# Reading an antibody interface on a Natrinema cupin protein, edit by edit

The antibody here covers a mixed surface on its target: greasy patches and prolines, broken up by acidic residues, with a few arginines to one side. Strands form part of this surface and loops the rest. The target is a cupin domain-containing protein from Natrinema, and the binder is an antibody Fv. Everything said here about structure and binding is computed, and nothing has been measured.

Target sequence: MTYSVTDPEDLEPVADRPCDLRRLSEAAGLDSVAINRFAAAPGEQLPLAYHYHETQEEAFVVCSGTLRVETPDGEFEVAEGSMFAASPEAPHRAYNPADANDPVSVIAIGAPPVDGDAVPYETGE

Starting antibody, heavy (H:) and light (L:) variable domains: VH: QVQLQQSGAELVRPGTSVKVSCKASGYTSNSNVMEWIKQRPGQGLEWIGVILSRLDLTNYNEKFRVKATLTADKSSSTAYMQLSSLTSDDSAVYFCARLRFKYWGQGTLVTVSA VL: DIVMTQAAPSVPVTPGESVSISCRSSKSLDDGEGEIALFWFLQRPGQSPQVLIYRASSRSSGVPDRFSGSGSGTAFTLRISRVEAEDVGVYYCMQGLQPPLTFGSGTRLEIK

Backbone model:
Amino acid sequence: MTYSVTDPEDLEPVADRPCDLRRLSEAAGLDSVAINRFAAAPGEQLPLAYHYHETQEEAFVVCSGTLRVETPDGEFEVAEGSMFAASPEAPHRAYNPADANDPVSVIAIGAPPVDGDAVPYETGE
Amino acid sequence: QVQLQQSGAELVRPGTSVKVSCKASGYTSNSNVMEWIKQRPGQGLEWIGVILSRLDLTNYNEKFRVKATLTADKSSSTAYMQLSSLTSDDSAVYFCARLRFKYWGQGTLVTVSA
Amino acid sequence: DIVMTQAAPSVPVTPGESVSISCRSSKSLDDGEGEIALFWFLQRPGQSPQVLIYRASSRSSGVPDRFSGSGSGTAFTLRISRVEAEDVGVYYCMQGLQPPLTFGSGTRLEIK
Repeated sequence: MTYSVTDPEDLEPVADRPCDLRRLSEAAGLDSVAINRFAAAPGEQLPLAYHYHETQEEAFVVCSGTLRVETPDGEFEVAEGSMFAASPEAPHRAYNPADANDPVSVIAIGAPPVDGDAVPYETGE
Repeated sequence: QVQLQQSGAELVRPGTSVKVSCKASGYTSNSNVMEWIKQRPGQGLEWIGVILSRLDLTNYNEKFRVKATLTADKSSSTAYMQLSSLTSDDSAVYFCARLRFKYWGQGTLVTVSA
Repeated sequence: DIVMTQAAPSVPVTPGESVSISCRSSKSLDDGEGEIALFWFLQRPGQSPQVLIYRASSRSSGVPDRFSGSGSGTAFTLRISRVEAEDVGVYYCMQGLQPPLTFGSGTRLEIK
């Protein structure tokens, strides 16, 4: 397929996830990048909990609402229209705070597209 | 071809410190993440912690947070583990591992003897 | 901490036969992306551990297909078919879901 348009609302949400996940790049047949739409209600987080990727670069583009990202360097607020990026081997946790007024909608982009690349990390001293 | 090469066996006295090295080569040198694991004789495996040297981050098993200090020298692709205030309970083989435990060093025997 | 339990400290096997080794976790190892954070290792006498299985059922490269993993949630099994003499050693499960990463106590495979 040379060209396609994929609307996340035409896809079924992936079952048993901590927030609403729609797999855009898979539905579009793209093989060189992973592109997903996440929608997180107040108090929800994006998969995974505090983690890093061994090889994947990851970016979150905020389509609506505000994304909060916890990192070892502190917390980031990522406004609507802005992008958060994480290099490989850089731990982070992306979430929508429980006291938020609105859901956050995010396009997550990962390259290379790898399964099982995420590694759990917890803040230590 | 050895991908992770650890320093040699150590015979040390109680109350001293020891530093174990683990040098990555070949494919494993493309990572900046090193795991460390303890195995006492005839016993199982314990995770000590991990160092992410790209950002100088560590995450320790709380059991080892005072005992072990993980460091790395990126220019030589070498990670280090220092064990302090040694006691007989620290006598063990210590392994480094990389790429989600796909590659392991050969182990370093540390013997703490009065 | 997630406790990993291998109830059998050893299992005997006749060469050429099959054996199963069990592992249980104190918490589900299903992650938030539909993967299972369970590893199996073999440590042969005098050697470093070697990963056999990751994600509960995926064989690491170079591992013979007579090794297979199964299970989800809190219960996991490593199956070894057509056991060979080189399979002798201690088998460990490990959870990779959250730090501290924790291992089972090991199950020794013994040839009868």

Residues are numbered sequentially along each chain as shown. Unprefixed residues belong to the target.

In the starting model, the heavy chain covers Y52, E54 and the stretch from S87 to P91, and reaches Y121. H:N32 hydrogen-bonds to E89, H:L52, H:L55 and H:L57 supply greasy contact, and H:R100 sits by E54 and V119. The light chain covers R17, P47 and L48 with its first CDR loop, and P120 and Y121 with its third. Each variant below is compared with the running best, which starts as this antibody.

## 1. H:L99→S and H:R100→Y

This variant carries two edits in CDR-H3, and its predicted binding is strongly reduced. In the running best, H:R100 rests against E54 and V119 and its backbone hydrogen-bonds to E54, while H:L99 only grazes E54. With both edits, the model no longer places the antibody reliably. One likely factor is the loss of arginine's positive charge beside acidic E54, but the edits came together and can't be separated. The running best stays as it was.

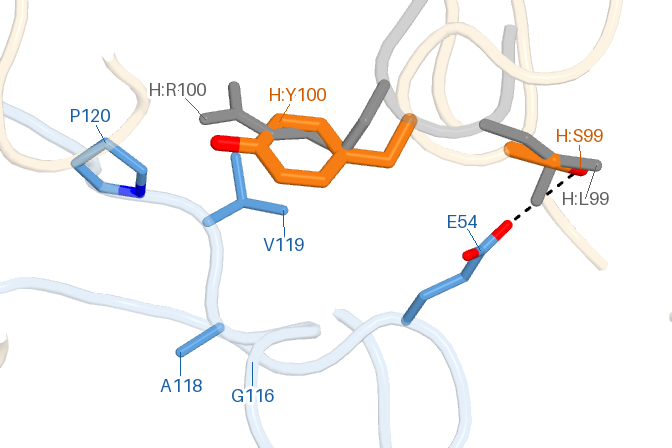
Close-up of H:R100→Y and H:L99→S near target residues E54, G116, A118, V119 and P120, with old side chains gray, new ones orange and the target blue. The close-ups each come from a single predicted structure, whose polar contacts are dashed; the text goes by what most predictions agree on, which may be fewer bonds.

## 2. H:S31→Y

This CDR-H1 edit is predicted to be very harmful. H:S31 is a small side chain in light contact with E89, and with tyrosine there the model loses its confident placement. Tyrosine is far bulkier than serine, so crowding near E89 is a reasonable inference. The edit is dropped.

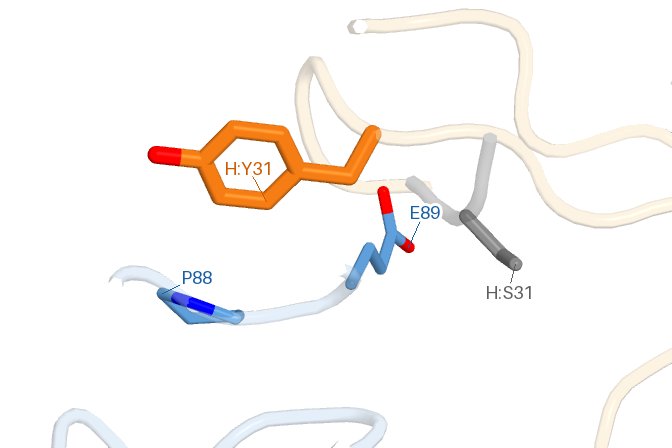
Close-up of H:S31→Y near target residues P88 and E89, with the variant laid onto the earlier design's pose.

## 3. L:E33→M, L:E35→D and L:Q98→E

Two edits in CDR-L1 and one in CDR-L3 make up this variant, which is predicted to bind better and becomes the running best. L:E33 sat against P47 and L48, with a backbone hydrogen bond to R17. L:M33 keeps P47 and L48, adds L21 and F38, and its backbone now bonds to R23. An uncharged, greasy side chain plausibly suits that pocket better than an acid. L:D35 makes only slight contact with G116, and L:E98 touches P120 as lightly as glutamine did. The contacts point to L:M33, though no variant tests it alone.

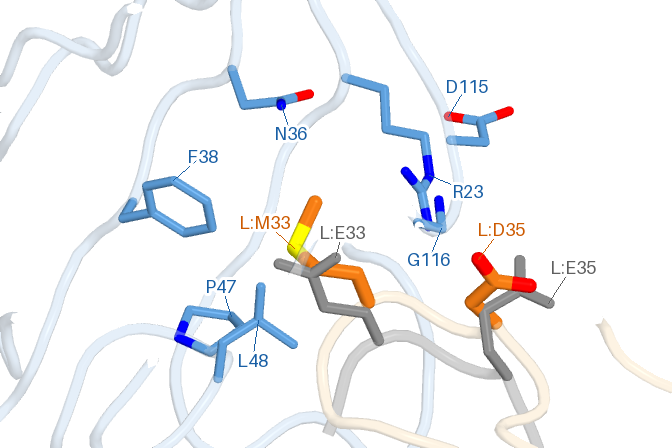
Close-up of L:E33→M and L:E35→D near target residues R23, N36, F38, P47, L48, D115 and G116.

## 4. H:N32→G and L:P99→V

With one edit in CDR-H1 and one in CDR-L3, this variant is expected to enhance affinity, and both edits are carried forward. H:N32 bonded to E89 through both backbone and side chain; H:G32 keeps only the backbone bond. Nearby, the H:S31 side chain now hydrogen-bonds to E89, and H:N59 gains a bond to the backbone of E122. L:V99 still covers P120 and E122 but gives up Y121. One change looks unfavorable: H:E35 now lies close to E54, acid near acid. The gain may come from the rearranged hydrogen bonds, but neither edit can claim it alone.

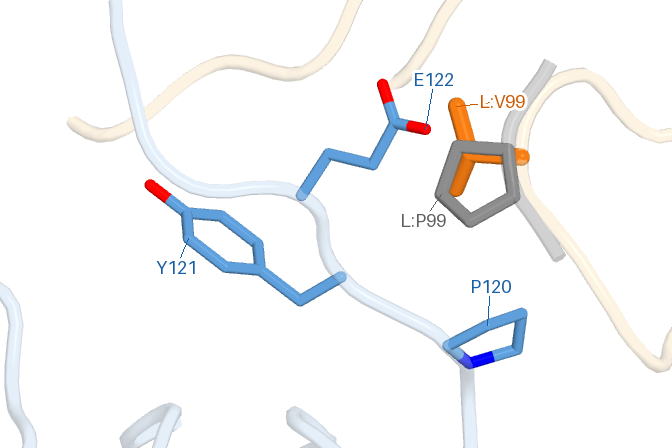
Close-up of L:P99→V near target residues P120, Y121 and E122.

## 5. H:V50→M

Predicted binding is greatly reduced by this CDR-H2 edit. H:V50 has only a slight contact with Y52, yet methionine in its place leaves the model without a dependable pose. Both side chains are hydrophobic, so the longer reach of methionine is the likelier problem. The running best keeps valine.

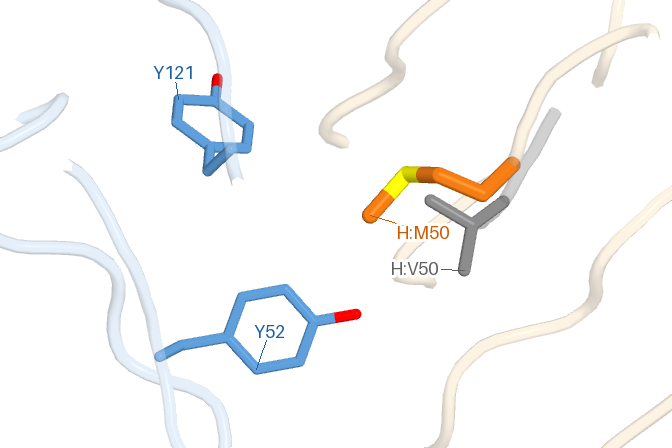
Close-up of H:V50→M near target residues Y52 and Y121.

## 6. L:E98→R

This edit in CDR-L3 reverses a charge, and it is predicted to be harmless, with binding essentially unchanged. Glutamate and arginine both do no more than brush P120. Proline has no charge to answer either one, which fits the indifference. With nothing gained, glutamate stays.

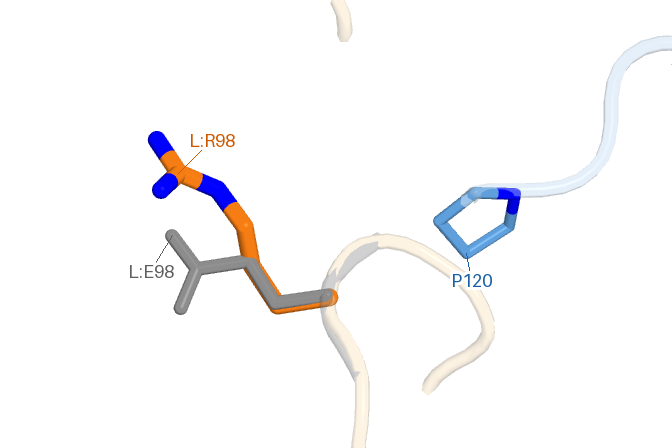
Close-up of L:E98→R near target residue P120.

## 7. L:D31→L

Here a CDR-L1 acid becomes a greasy residue, and the variant is predicted to bind worse. L:D31 rests against L48. L:L31 has only weak contact with L48 and R17, and its neighbor L:M33 loses its hold on P47 and L48. Added hydrophobicity evidently doesn't guarantee added hydrophobic contact; the likely cost is the disturbance to L:M33. Aspartate is retained.

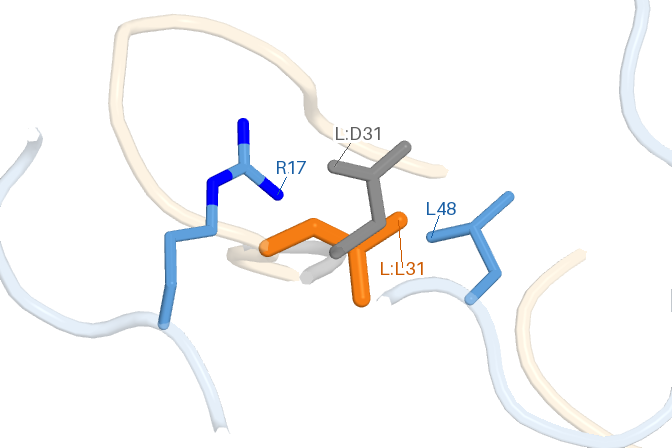
Close-up of L:D31→L near target residues R17 and L48.

## 8. H:N30→Y, L:G32→L and L:G34→F

One edit in CDR-H1 and two in CDR-L1 are combined here, and the set is expected to reduce affinity severely. H:N30 lightly meets E89, the backbone of L:G32 hydrogen-bonds to R17, and L:G34 lies near R17 and R23 with little contact. None of these survives in a confident model. All three edits add bulk, which may be too much for the closely fitted loops, but the variant can't say which one does the damage. None is kept.

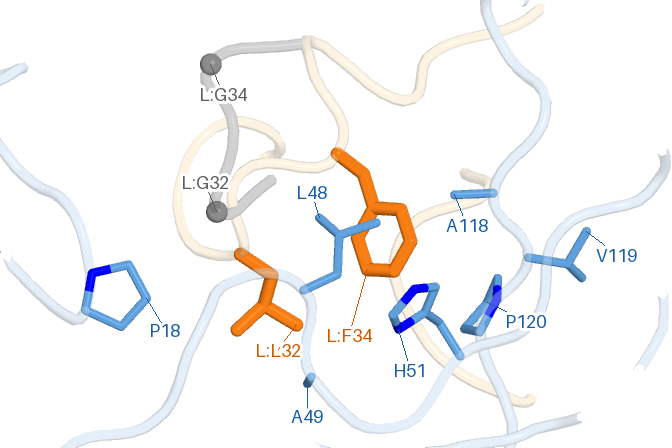
Close-up of L:G34→F and L:G32→L near target residues P18, L48, A49, H51, A118, V119 and P120, with the variant laid onto the earlier design's pose.

## 9. L:G32→E

Glycine becomes glutamate in CDR-L1, and predicted binding is unchanged. The contacts alone might suggest otherwise: L:E32 keeps the backbone bond to R17, reaches P18 and P47, and hydrogen-bonds to Q45 and to the backbone of A49. Why these additions bring no gain isn't clear from the model; polar groups often give up bonds to water to make new ones, which may cancel the benefit. The result also shows that this position can accept a larger side chain. Glycine remains in the running best.

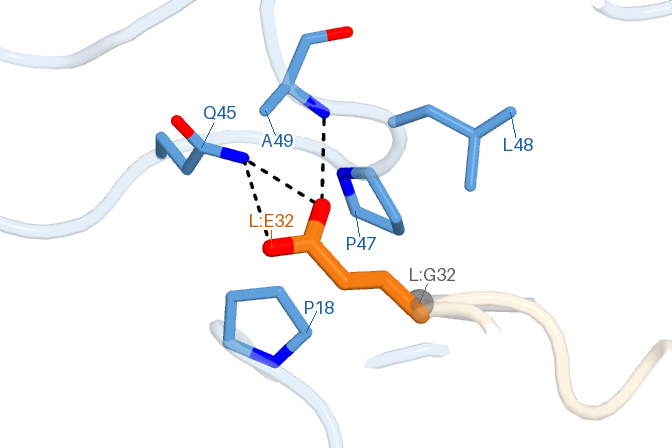
Close-up of L:G32→E near target residues P18, Q45, P47, L48 and A49.

## 10. L:M33→E and L:V99→P

This variant returns two light-chain positions to their starting residues, and it is predicted to bind much worse. L:E33 holds P47 and L48 and has backbone bonds to R17 and R23, but loses L21 and F38. L:P99 meets the same P120 and E122 as valine did. Losing greasy contact at position 33 is the visible difference and agrees with the third variant, yet it seems small for so large a drop, and the edits remain unseparated. Methionine and valine stay.

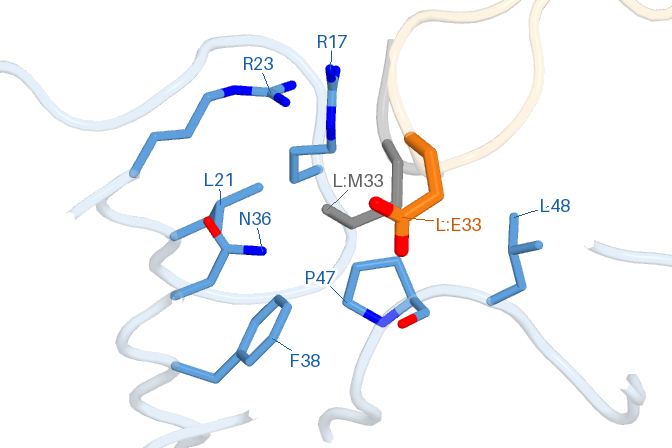
Close-up of L:M33→E near target residues R17, L21, R23, N36, F38, P47 and L48.

## 11. H:S31→F and H:L99→Y

An edit in CDR-H1 joins one in CDR-H3, and together they are predicted to be harmful. H:F31 has no steady contact with the target, so the serine's hydrogen bond to E89 is gone, as is the backbone bond from H:G32. H:Y99 touches E54 as slightly as leucine did, while H:R100 regains a backbone bond to E54. Position 31 has now done poorly with two bulky aromatics, although this time H:L99→Y may share the blame. Neither edit is adopted.

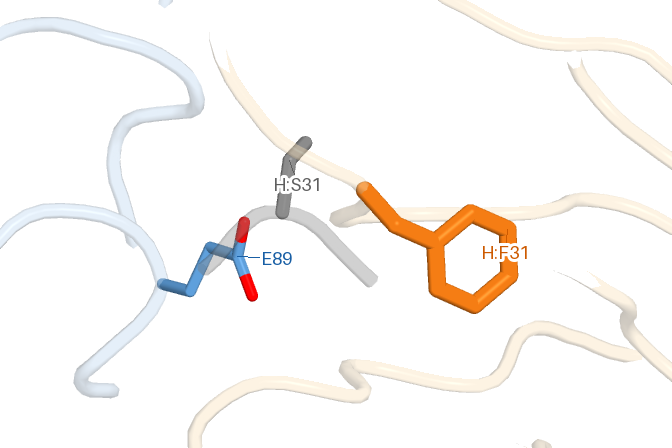
Close-up of H:S31→F near target residue E89.

## 12. H:L52→K

This CDR-H2 edit is expected to reduce affinity sharply. H:L52 lies against Y52 and P91, and with lysine the model can't settle the antibody confidently. A charged side chain is a poor replacement for leucine in a contact built on hydrophobic surface, which probably explains the loss. Leucine stays.

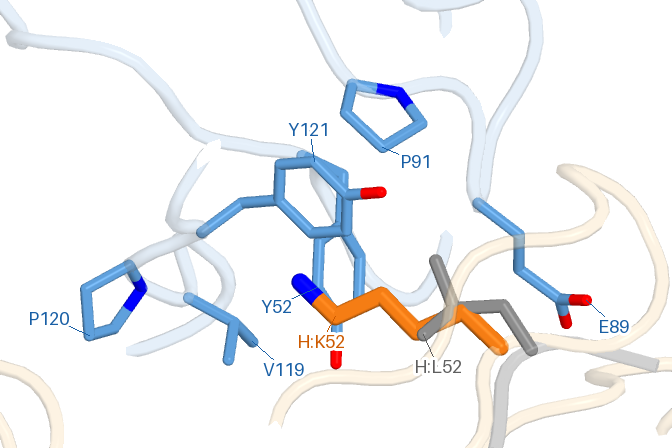
Close-up of H:L52→K near target residues Y52, E89, P91, V119, P120 and Y121, with the variant laid onto the earlier design's pose.

## 13. H:L55→I

Although it swaps one greasy residue for another in CDR-H2, this variant is predicted to bind worse. H:L55 covers A90; H:I55 shifts to P91, and H:L57 loses its own contact with P91. Since hydrophobicity hardly changes, the different shape of isoleucine is the probable cause. The running best is unchanged.

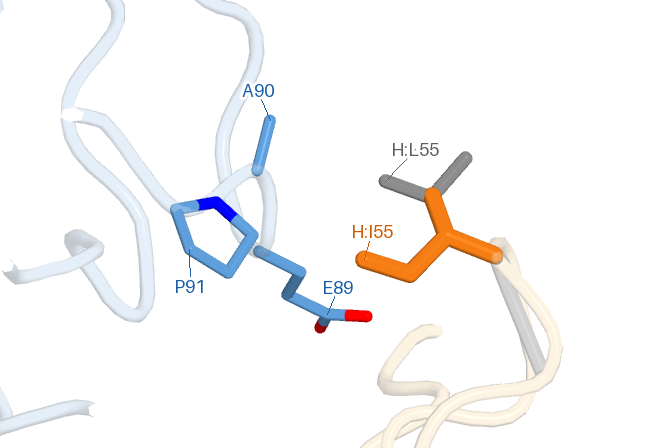
Close-up of H:L55→I near target residues E89, A90 and P91.

## 14. H:L52→N and H:R54→E

Two CDR-H2 edits combine here, and predicted binding falls steeply. H:L52 covers Y52 and P91, while H:R54 lightly contacts S87, P88 and E89. The variant has no reliable pose. Asparagine gives up greasy surface, and glutamate would put a negative charge near acidic E89. Either could hurt, and the pair doesn't show which matters more. Both edits are rejected.

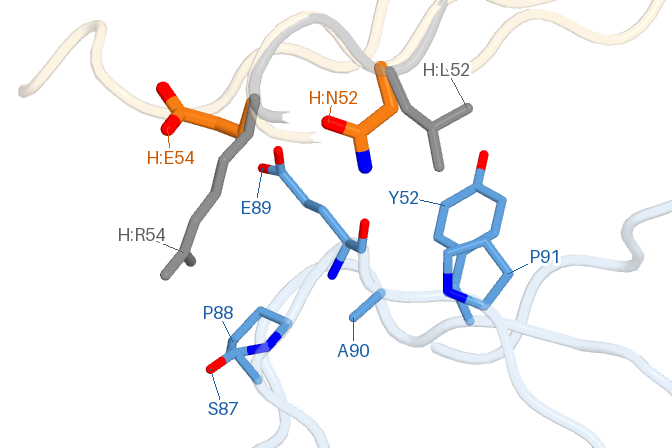
Close-up of H:L52→N and H:R54→E near target residues Y52, S87, P88, E89, A90 and P91, with the variant laid onto the earlier design's pose.

## 15. H:T58→I, L:G96→A and L:E98→W

One CDR-H2 edit and two CDR-L3 edits form this variant, which is expected to reduce affinity. H:T58 loses its faint contact with Y121 when it becomes isoleucine. L:A96 and L:W98 each graze P120, just as the residues before them did. These small differences don't really explain the result, and no single edit can be blamed. The running best stands.

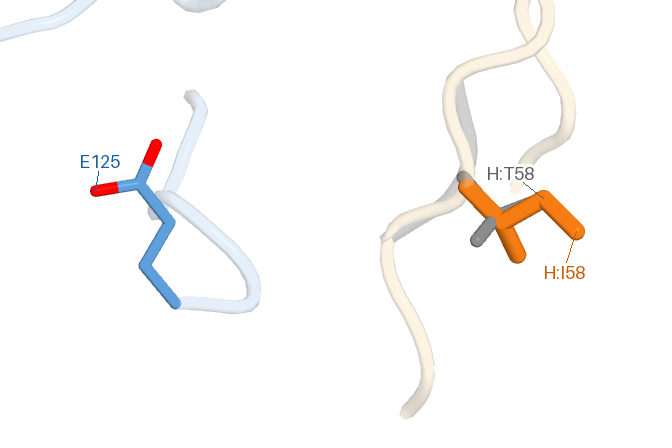
Close-up of H:T58→I near target residue E125.

## 16. L:D30→L

This CDR-L1 edit is predicted to be helpful, and the variant becomes the running best. Neither aspartate nor leucine has a steady contact with the target, so the interface offers no direct explanation. An indirect effect on the loop is possible, but the model doesn't demonstrate one.

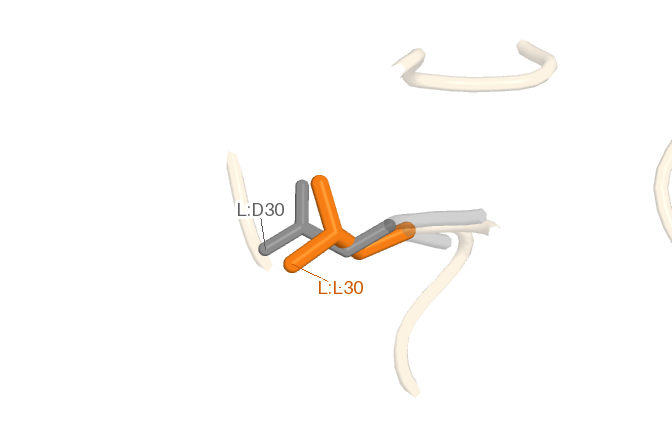
Close-up of L:D30→L, where no target residue is close enough to be drawn.

## The final design

The last variant is the overall best. It carries H:N32→G, L:D30→L, L:E33→M, L:E35→D, L:Q98→E and L:P99→V, and is predicted to bind far better than the starting antibody, with moderate confidence in its modelled interface.

Final antibody sequence: VH: QVQLQQSGAELVRPGTSVKVSCKASGYTSNSGVMEWIKQRPGQGLEWIGVILSRLDLTNYNEKFRVKATLTADKSSSTAYMQLSSLTSDDSAVYFCARLRFKYWGQGTLVTVSA VL: DIVMTQAAPSVPVTPGESVSISCRSSKSLLDGMGDIALFWFLQRPGQSPQVLIYRASSRSSGVPDRFSGSGSGTAFTLRISRVEAEDVGVYYCMQGLEVPLTFGSGTRLEIK

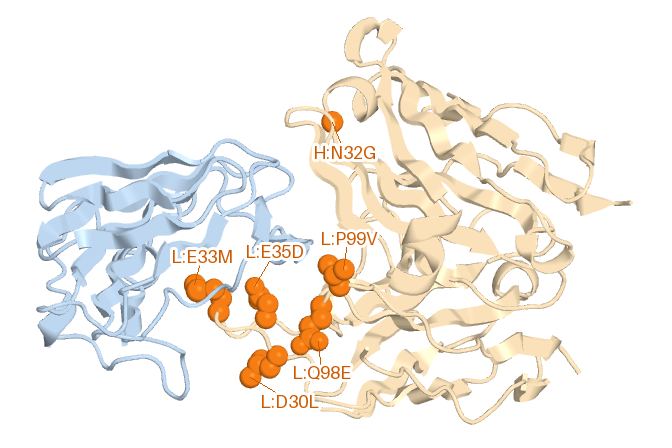
The whole final complex, with the target pale blue, the binder pale orange, and side chains that differ from the start shown as orange spheres.

## What this target wants from a binder

The predictions favor greasy side chains where the target is greasy. H:L52 belongs against Y52 and P91: lysine fails there alone, and asparagine fails alongside another edit. H:L55 and H:L57 cover the A90, P91 and P72 area, where even isoleucine at 55 costs binding. L:M33 suits the L21, F38, P47 and L48 pocket better than glutamate, as far as combined edits can show.

Near E89, they favor a small residue at H:31, where serine can hydrogen-bond and bulky aromatics do badly. H:G32 adds a backbone bond. Positive charge fits the acidic spots: in the final model H:R54 forms a salt bridge with E89, L:R55 forms one with D115, and H:R100 sits beside E54. The tests of H:R54 and H:R100 were paired with other edits, and L:R55 was never changed, so this lesson rests partly on the contacts.

Avoid lengthening H:V50 or replacing L:D31 with leucine. L:98 appears tolerant, at least of a charge swap, and L:G32 accepts glutamate without benefit. L:D30→L is a reminder that a residue away from the interface can matter for reasons the contacts don't reveal.